User: The target is Polycomb group RING finger protein 5-B-like: MTSPRKHLVKDFNHFITCYVCKGYLIKPTTVTECLHTFCKSCIVQHFEDSNDCPKCGIQVHETNPREMLRLDNTLEEIIFKLVPGLREKEQQQEIEFWRSRKWKENGEGTLSVLVYP
The starting minibinder is: DEEEQKQLIHFLSVAVEVLLGRAKGYKKNKKIRKLAKELKKNFKKYMKNLKDPKISNKIAKIIFKLHFEIRKELLKAENQ
Where do they meet?

Advisor: The binder's first and third helices cover a hydrophobic patch formed by target Phe12, Phe15, Ile78 and Leu82, bordered by charged Asp72, Glu77 and Lys81. The third helix continues to target strands carrying Thr30, Leu35 and Arg70. All structures and outcomes here are computed, with no experimental testing.

User: What does Q5L+L75F do to the binder?

Advisor: It is expected to enhance affinity and becomes the baseline. Binder Leu75 packed against target Arg70; the larger Phe75 also reaches Thr30, Thr32 and Leu35. Position 5 still rests on target Arg5, so the ring's wider coverage is the likelier explanation.

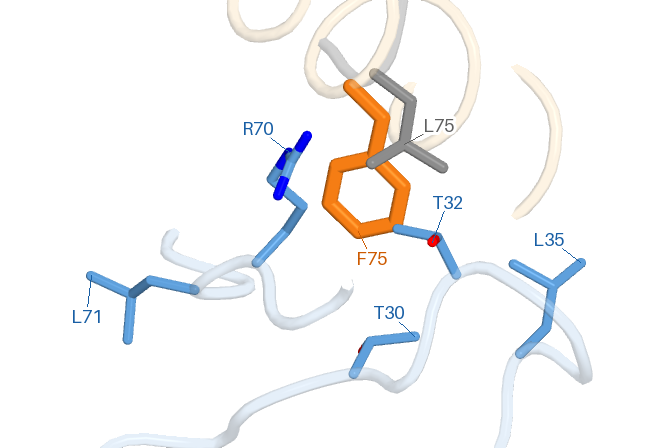
L75F near target Thr30, Thr32, Leu35 and Arg70, with the old side chain gray, the new orange and target residues blue. Dashes in these pictures mark polar contacts in a single prediction; some don't hold up in repeat predictions, and the text doesn't count them.

User: And S56A+F64E+H67I?

Advisor: Predicted binding is much weaker. Binder Phe64 lay against target Phe12 and Phe15, whereas Glu64 keeps only Phe15 and puts a charge on a hydrophobic surface, which is probably costly. Binder Ile67 loses histidine's hydrogen bond to target Asp72, while position 56 stays marginal.

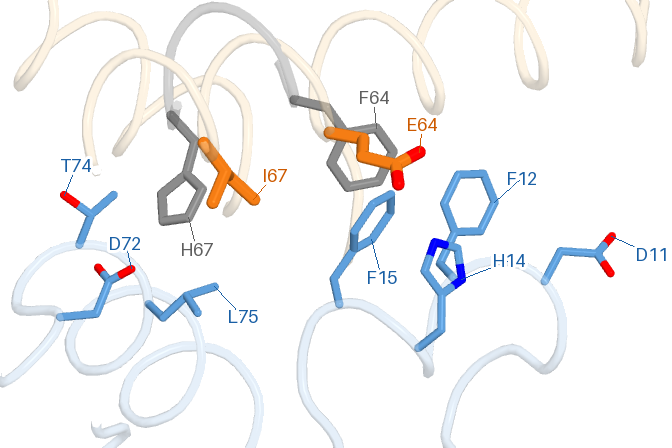
H67I and F64E near target Phe12, Phe15 and Asp72.

User: What about F11Q+R71K?

Advisor: This mutant ranks far lower. Binder Gln11 still meets target Phe12 and Leu82, though with a smaller, polar side chain, and Lys71 retains arginine's links to target Thr37 and Asp72. Binder Glu17 loses its salt bridge to target Lys81, but the contacts hardly explain so large a drop.

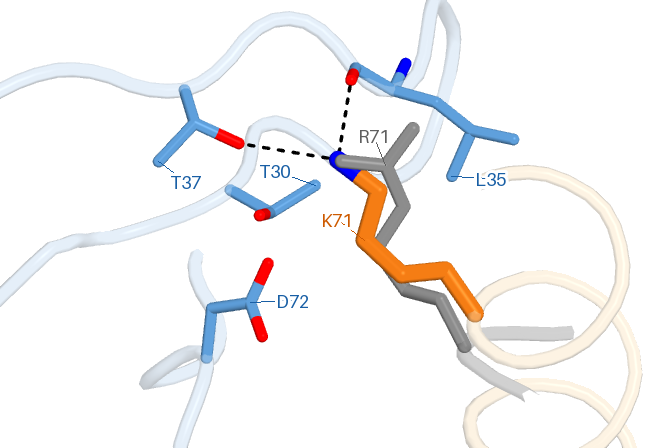
R71K near target Thr30, Leu35, Thr37 and Asp72.

User: How does F11Q+H67I+R71K fare?

Advisor: It is computed to be favorable, and all three changes enter the baseline. Binder Gln11 now hydrogen-bonds to target Asn13, Lys71 keeps the Asp72 salt bridge, and Ala15 and Leu19 settle against target Phe12 and Ile78, respectively. Only H67I separates this mutant from the previous one, so it helps in this setting. Since binder Ile67 merely grazes target Phe12, it may work by letting the helices seat differently.

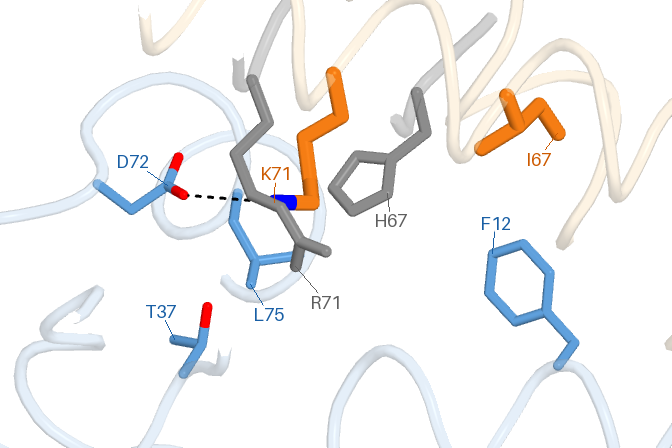
R71K and H67I near target Phe12, Thr37 and Asp72, with the old binder overlaid on the new pose.

User: What happens with H10M+L74S+F75Q?

Advisor: It is expected to reduce affinity. Binder Phe75 spanned target Thr30, Thr32, Leu35, Arg70 and Asp72, but Gln75 retains just Thr32. Binder Met10 loses histidine's contact with target Leu82, Ser74 makes no lasting contact, and the binder shifts. Losing the ring plausibly matters most.

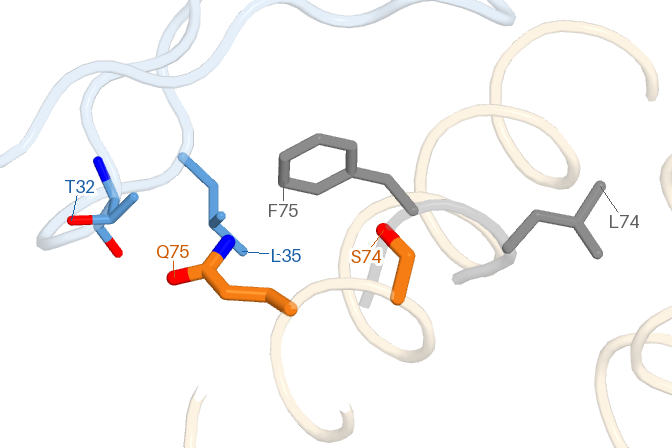
F75Q and L74S near target Thr32 and Leu35, with the old binder overlaid on the new pose.

User: And E4M+V14L+A15F?

Advisor: The mutant ranks far lower, and no reliable binding arrangement emerges. In the baseline, binder Glu4 touches target Lys6, Val14 fits against Ile78, Lys81 and Leu82, and Ala15 against Phe12. Larger side chains at 14 and 15 may crowd this patch, although that cannot be checked without a dependable structure.

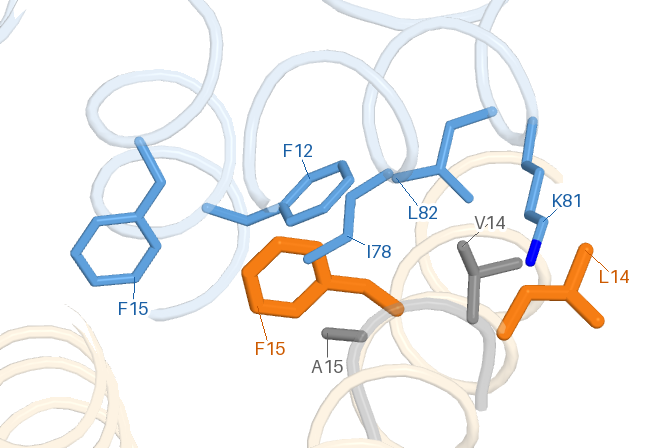
A15F and V14L near target Phe12, Phe15, Ile78, Lys81 and Leu82.

User: What is the effect of R22H+F68T?

Advisor: It is computed to be strongly unfavorable. Binder Arg22 formed a salt bridge with target Glu77; the shorter, mostly neutral histidine offers a hydrogen bond instead. Binder Thr68 gives up phenylalanine's packing on target Phe15, and the binder moves. Either loss could contribute.

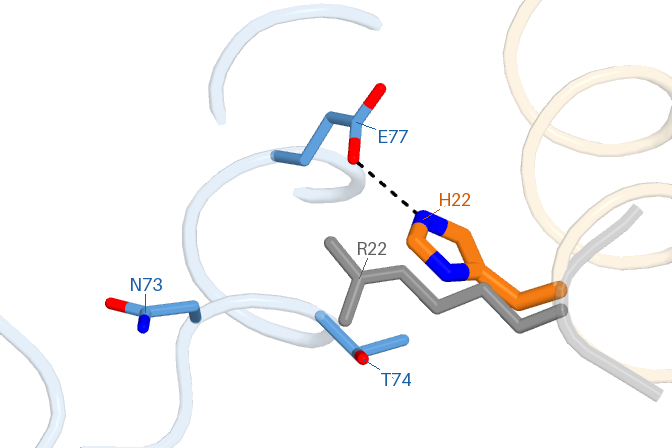
R22H near target Asn73, Thr74 and Glu77.

User: How about F64I+N79I?

Advisor: Predicted binding is stronger, making this the new baseline. Binder Ile64 keeps phenylalanine's contacts with target Leu8, Asp11 and Phe12, while Ile79 adds target Thr32 to its Arg70 contact. Binder Phe68 also gains target His14, and Lys76 gains Leu35. The third helix may simply fit more snugly.

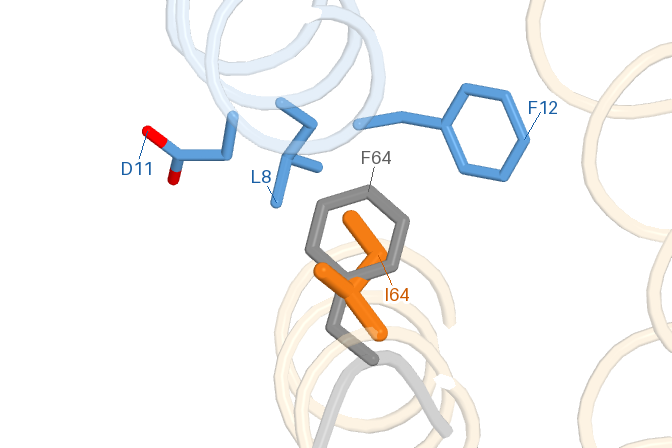
F64I near target Leu8, Asp11 and Phe12.

User: What does L5E+F68Y do?

Advisor: Predicted binding is about the same, so the baseline stays. Binder Glu5 adds a salt bridge to target Arg5, and Tyr68 hydrogen-bonds to the backbone of target Phe15. However, binder Ile64 loses target Asp11 and Phe12. The new polar bonds may only offset lost packing and the water they displace.

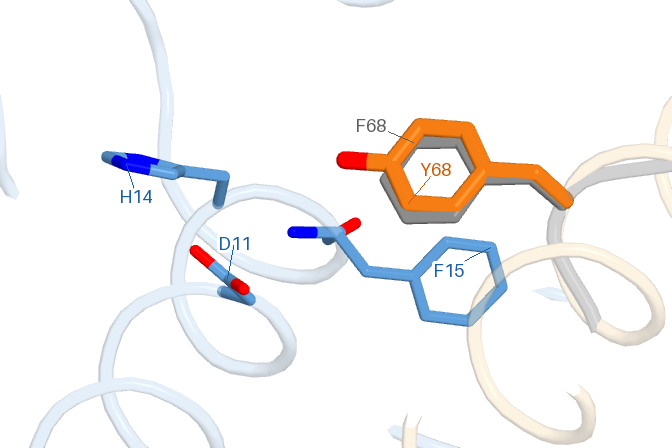
F68Y near target Asp11, His14 and Phe15.

User: And L8V+V14Y?

Advisor: This is expected to reduce affinity sharply. Binder Val8 trades target Val9 for Pro4 and Arg5 as the binder slides, and Tyr14 keeps target Lys81 but loses Leu82. Shortening one side chain while enlarging another probably unsettles the first helix.

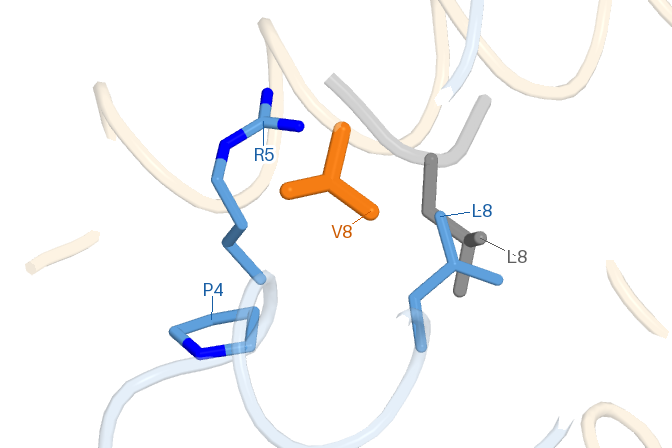
L8V near target Pro4, Arg5 and Leu8, with the old binder overlaid on the new pose.

User: What about F68Y+K76Q?

Advisor: It ranks level with the baseline and is not kept. Binder Tyr68 again bonds to the backbone of target Phe15 without evident benefit. Binder Gln76 touches target Leu35 as lysine did, suggesting that this contact needs no charge.

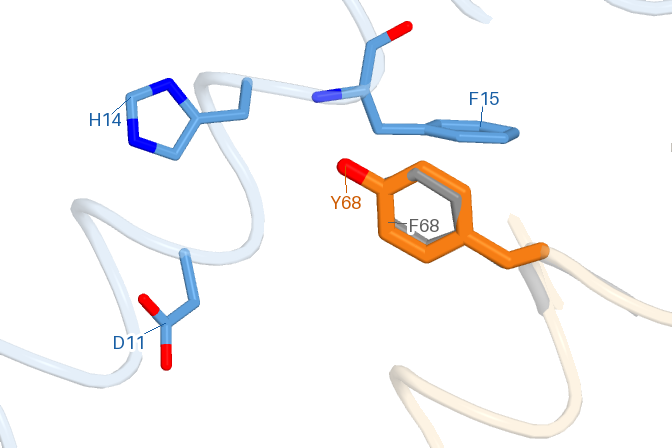
F68Y beside target Asp11, His14 and Phe15.

User: How does E4D+I79N compare?

Advisor: Affinity is expected to stay much the same, and the baseline stands. Binder Asp4 gains a salt bridge to target Lys6, while Asn79 keeps target Arg70 but loses Thr32. Either these effects cancel, or Ile79 contributed little to the earlier gain.

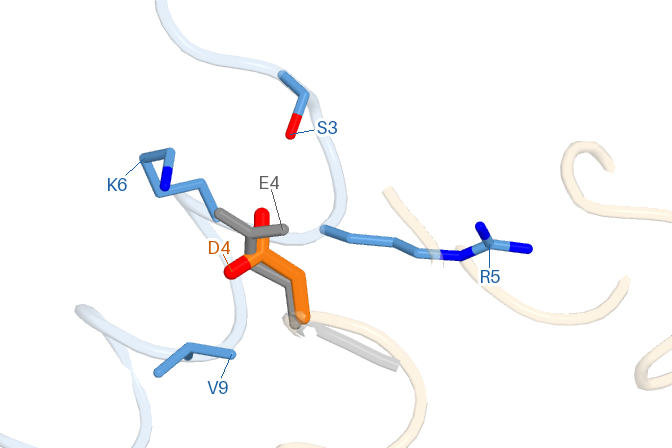
E4D near target Arg5 and Lys6.

User: And F75R+E78Y?

Advisor: Predicted binding is weaker. Binder Arg75 forms a salt bridge with target Asp72 and a hydrogen bond to the Leu71 backbone, but gives up Thr32, Leu35 and Arg70. Binder Tyr78 loses glutamate's hydrogen bond to target Asn73. The new polar links apparently cannot repay these losses.

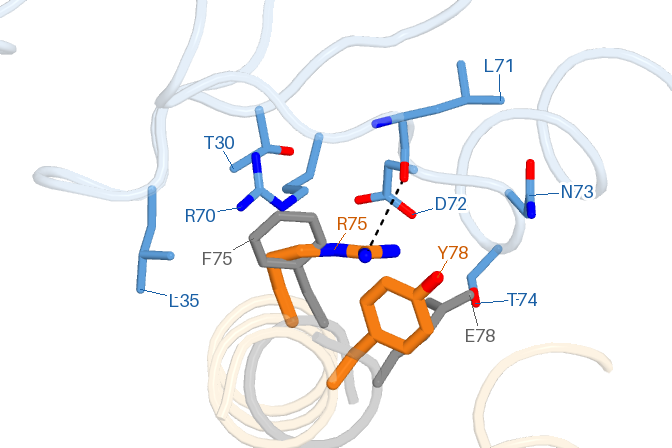
F75R and E78Y near target Thr30, Leu35, Arg70, Leu71, Asp72 and Asn73.

User: What happens with R22K+F68L?

Advisor: The pair is computed to be neutral and is not adopted. Binder Lys22 loses the hydrogen bond to target Thr74 but preserves the Glu77 salt bridge, and Leu68 loses target His14 but still covers Phe15. Positive charge and hydrophobic bulk, respectively, seem sufficient.

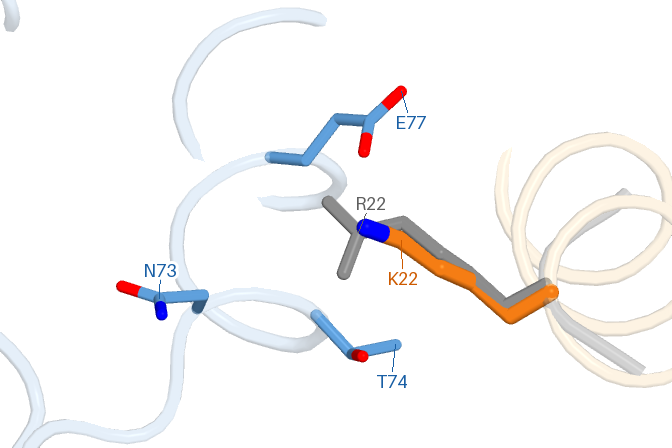
R22K near target Asn73, Thr74 and Glu77.

User: How about L8M+A60M?

Advisor: Its rank barely moves, leaving the baseline in place. Binder Met8 keeps target Val9 and exchanges target Leu8 for Phe12, while binder Met60 touches target Leu8 as alanine did. Flexible methionine appears to fit without adding much.

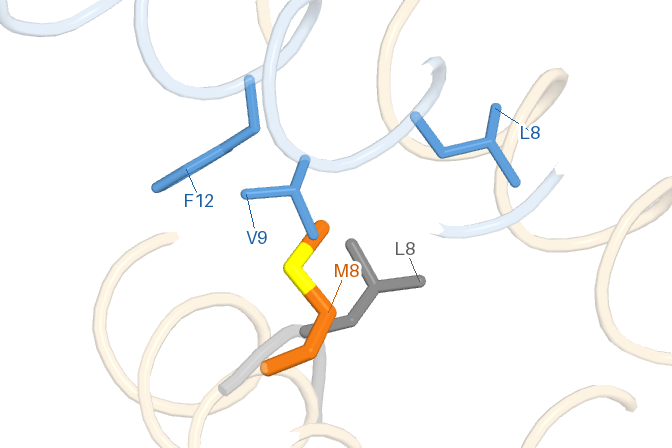
L8M near target Leu8, Val9 and Phe12.

User: And L8I+R22H?

Advisor: This mutant is computed to be highly unfavorable. Binder Ile8 loses target Val9, and His22 hydrogen-bonds to target Thr74 and Glu77 without the salt bridge. Both His22 mutants fare poorly, as do both with a beta-branched residue at binder position 8, but neither feature appears alone.

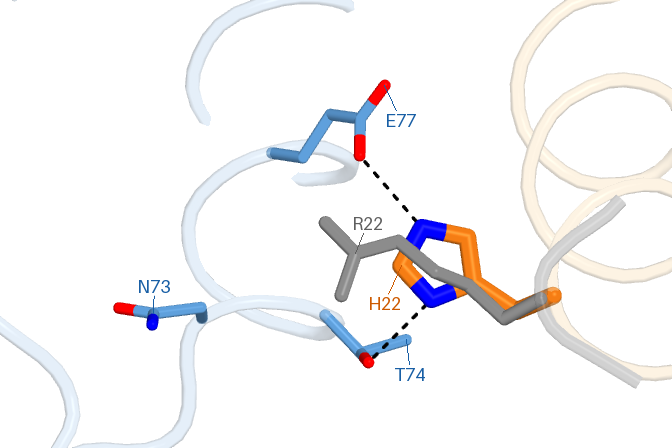
R22H beside target Asn73, Thr74 and Glu77.

User: Which design is best overall?

Advisor: The baseline carrying Q5L+F11Q+F64I+H67I+R71K+L75F+N79I ranks far higher than the start, with a confidently predicted interface.
Its sequence is: DEEELKQLIHQLSVAVEVLLGRAKGYKKNKKIRKLAKELKKNFKKYMKNLKDPKISNKIAKIIIKLIFEIKKELFKAEIQ

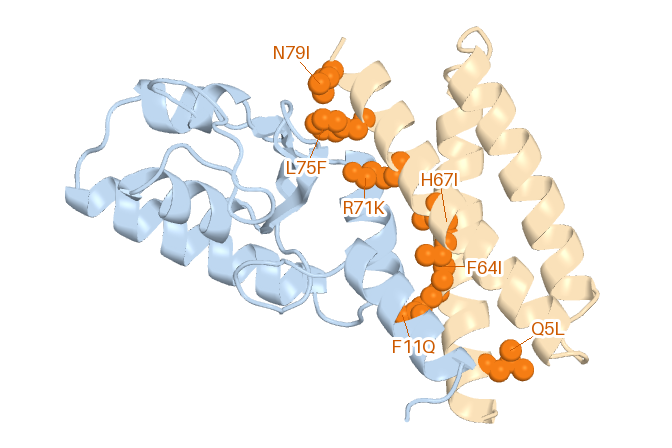
The final complex, with the target pale blue, the binder pale orange and changed side chains as orange spheres.

User: What does this target want from a binder?

Advisor: The predictions favor hydrophobic coverage with charges at its rim. On the binder's third helix, that means Phe75 over target Thr30, Leu35 and Arg70, Ile64 against target Phe12, and Phe, Tyr or Leu at 68 against target Phe15. On the first helix, they favor Leu or Met at 8, compact Val14 and Ala15, and Arg or Lys at 22 facing target Glu77. Binder Gln11 and Lys71, which pair with target Asn13 and Asp72, are favored together only alongside Ile67.

The predictions argue against Glu at binder position 64, polar replacements at 75, bulk at 14 and 15, beta-branching at 8, histidine at 22 and threonine at 68, though each appears only in combination with other changes. Extra salt bridges from the binder's N-terminal end bring no predicted gain.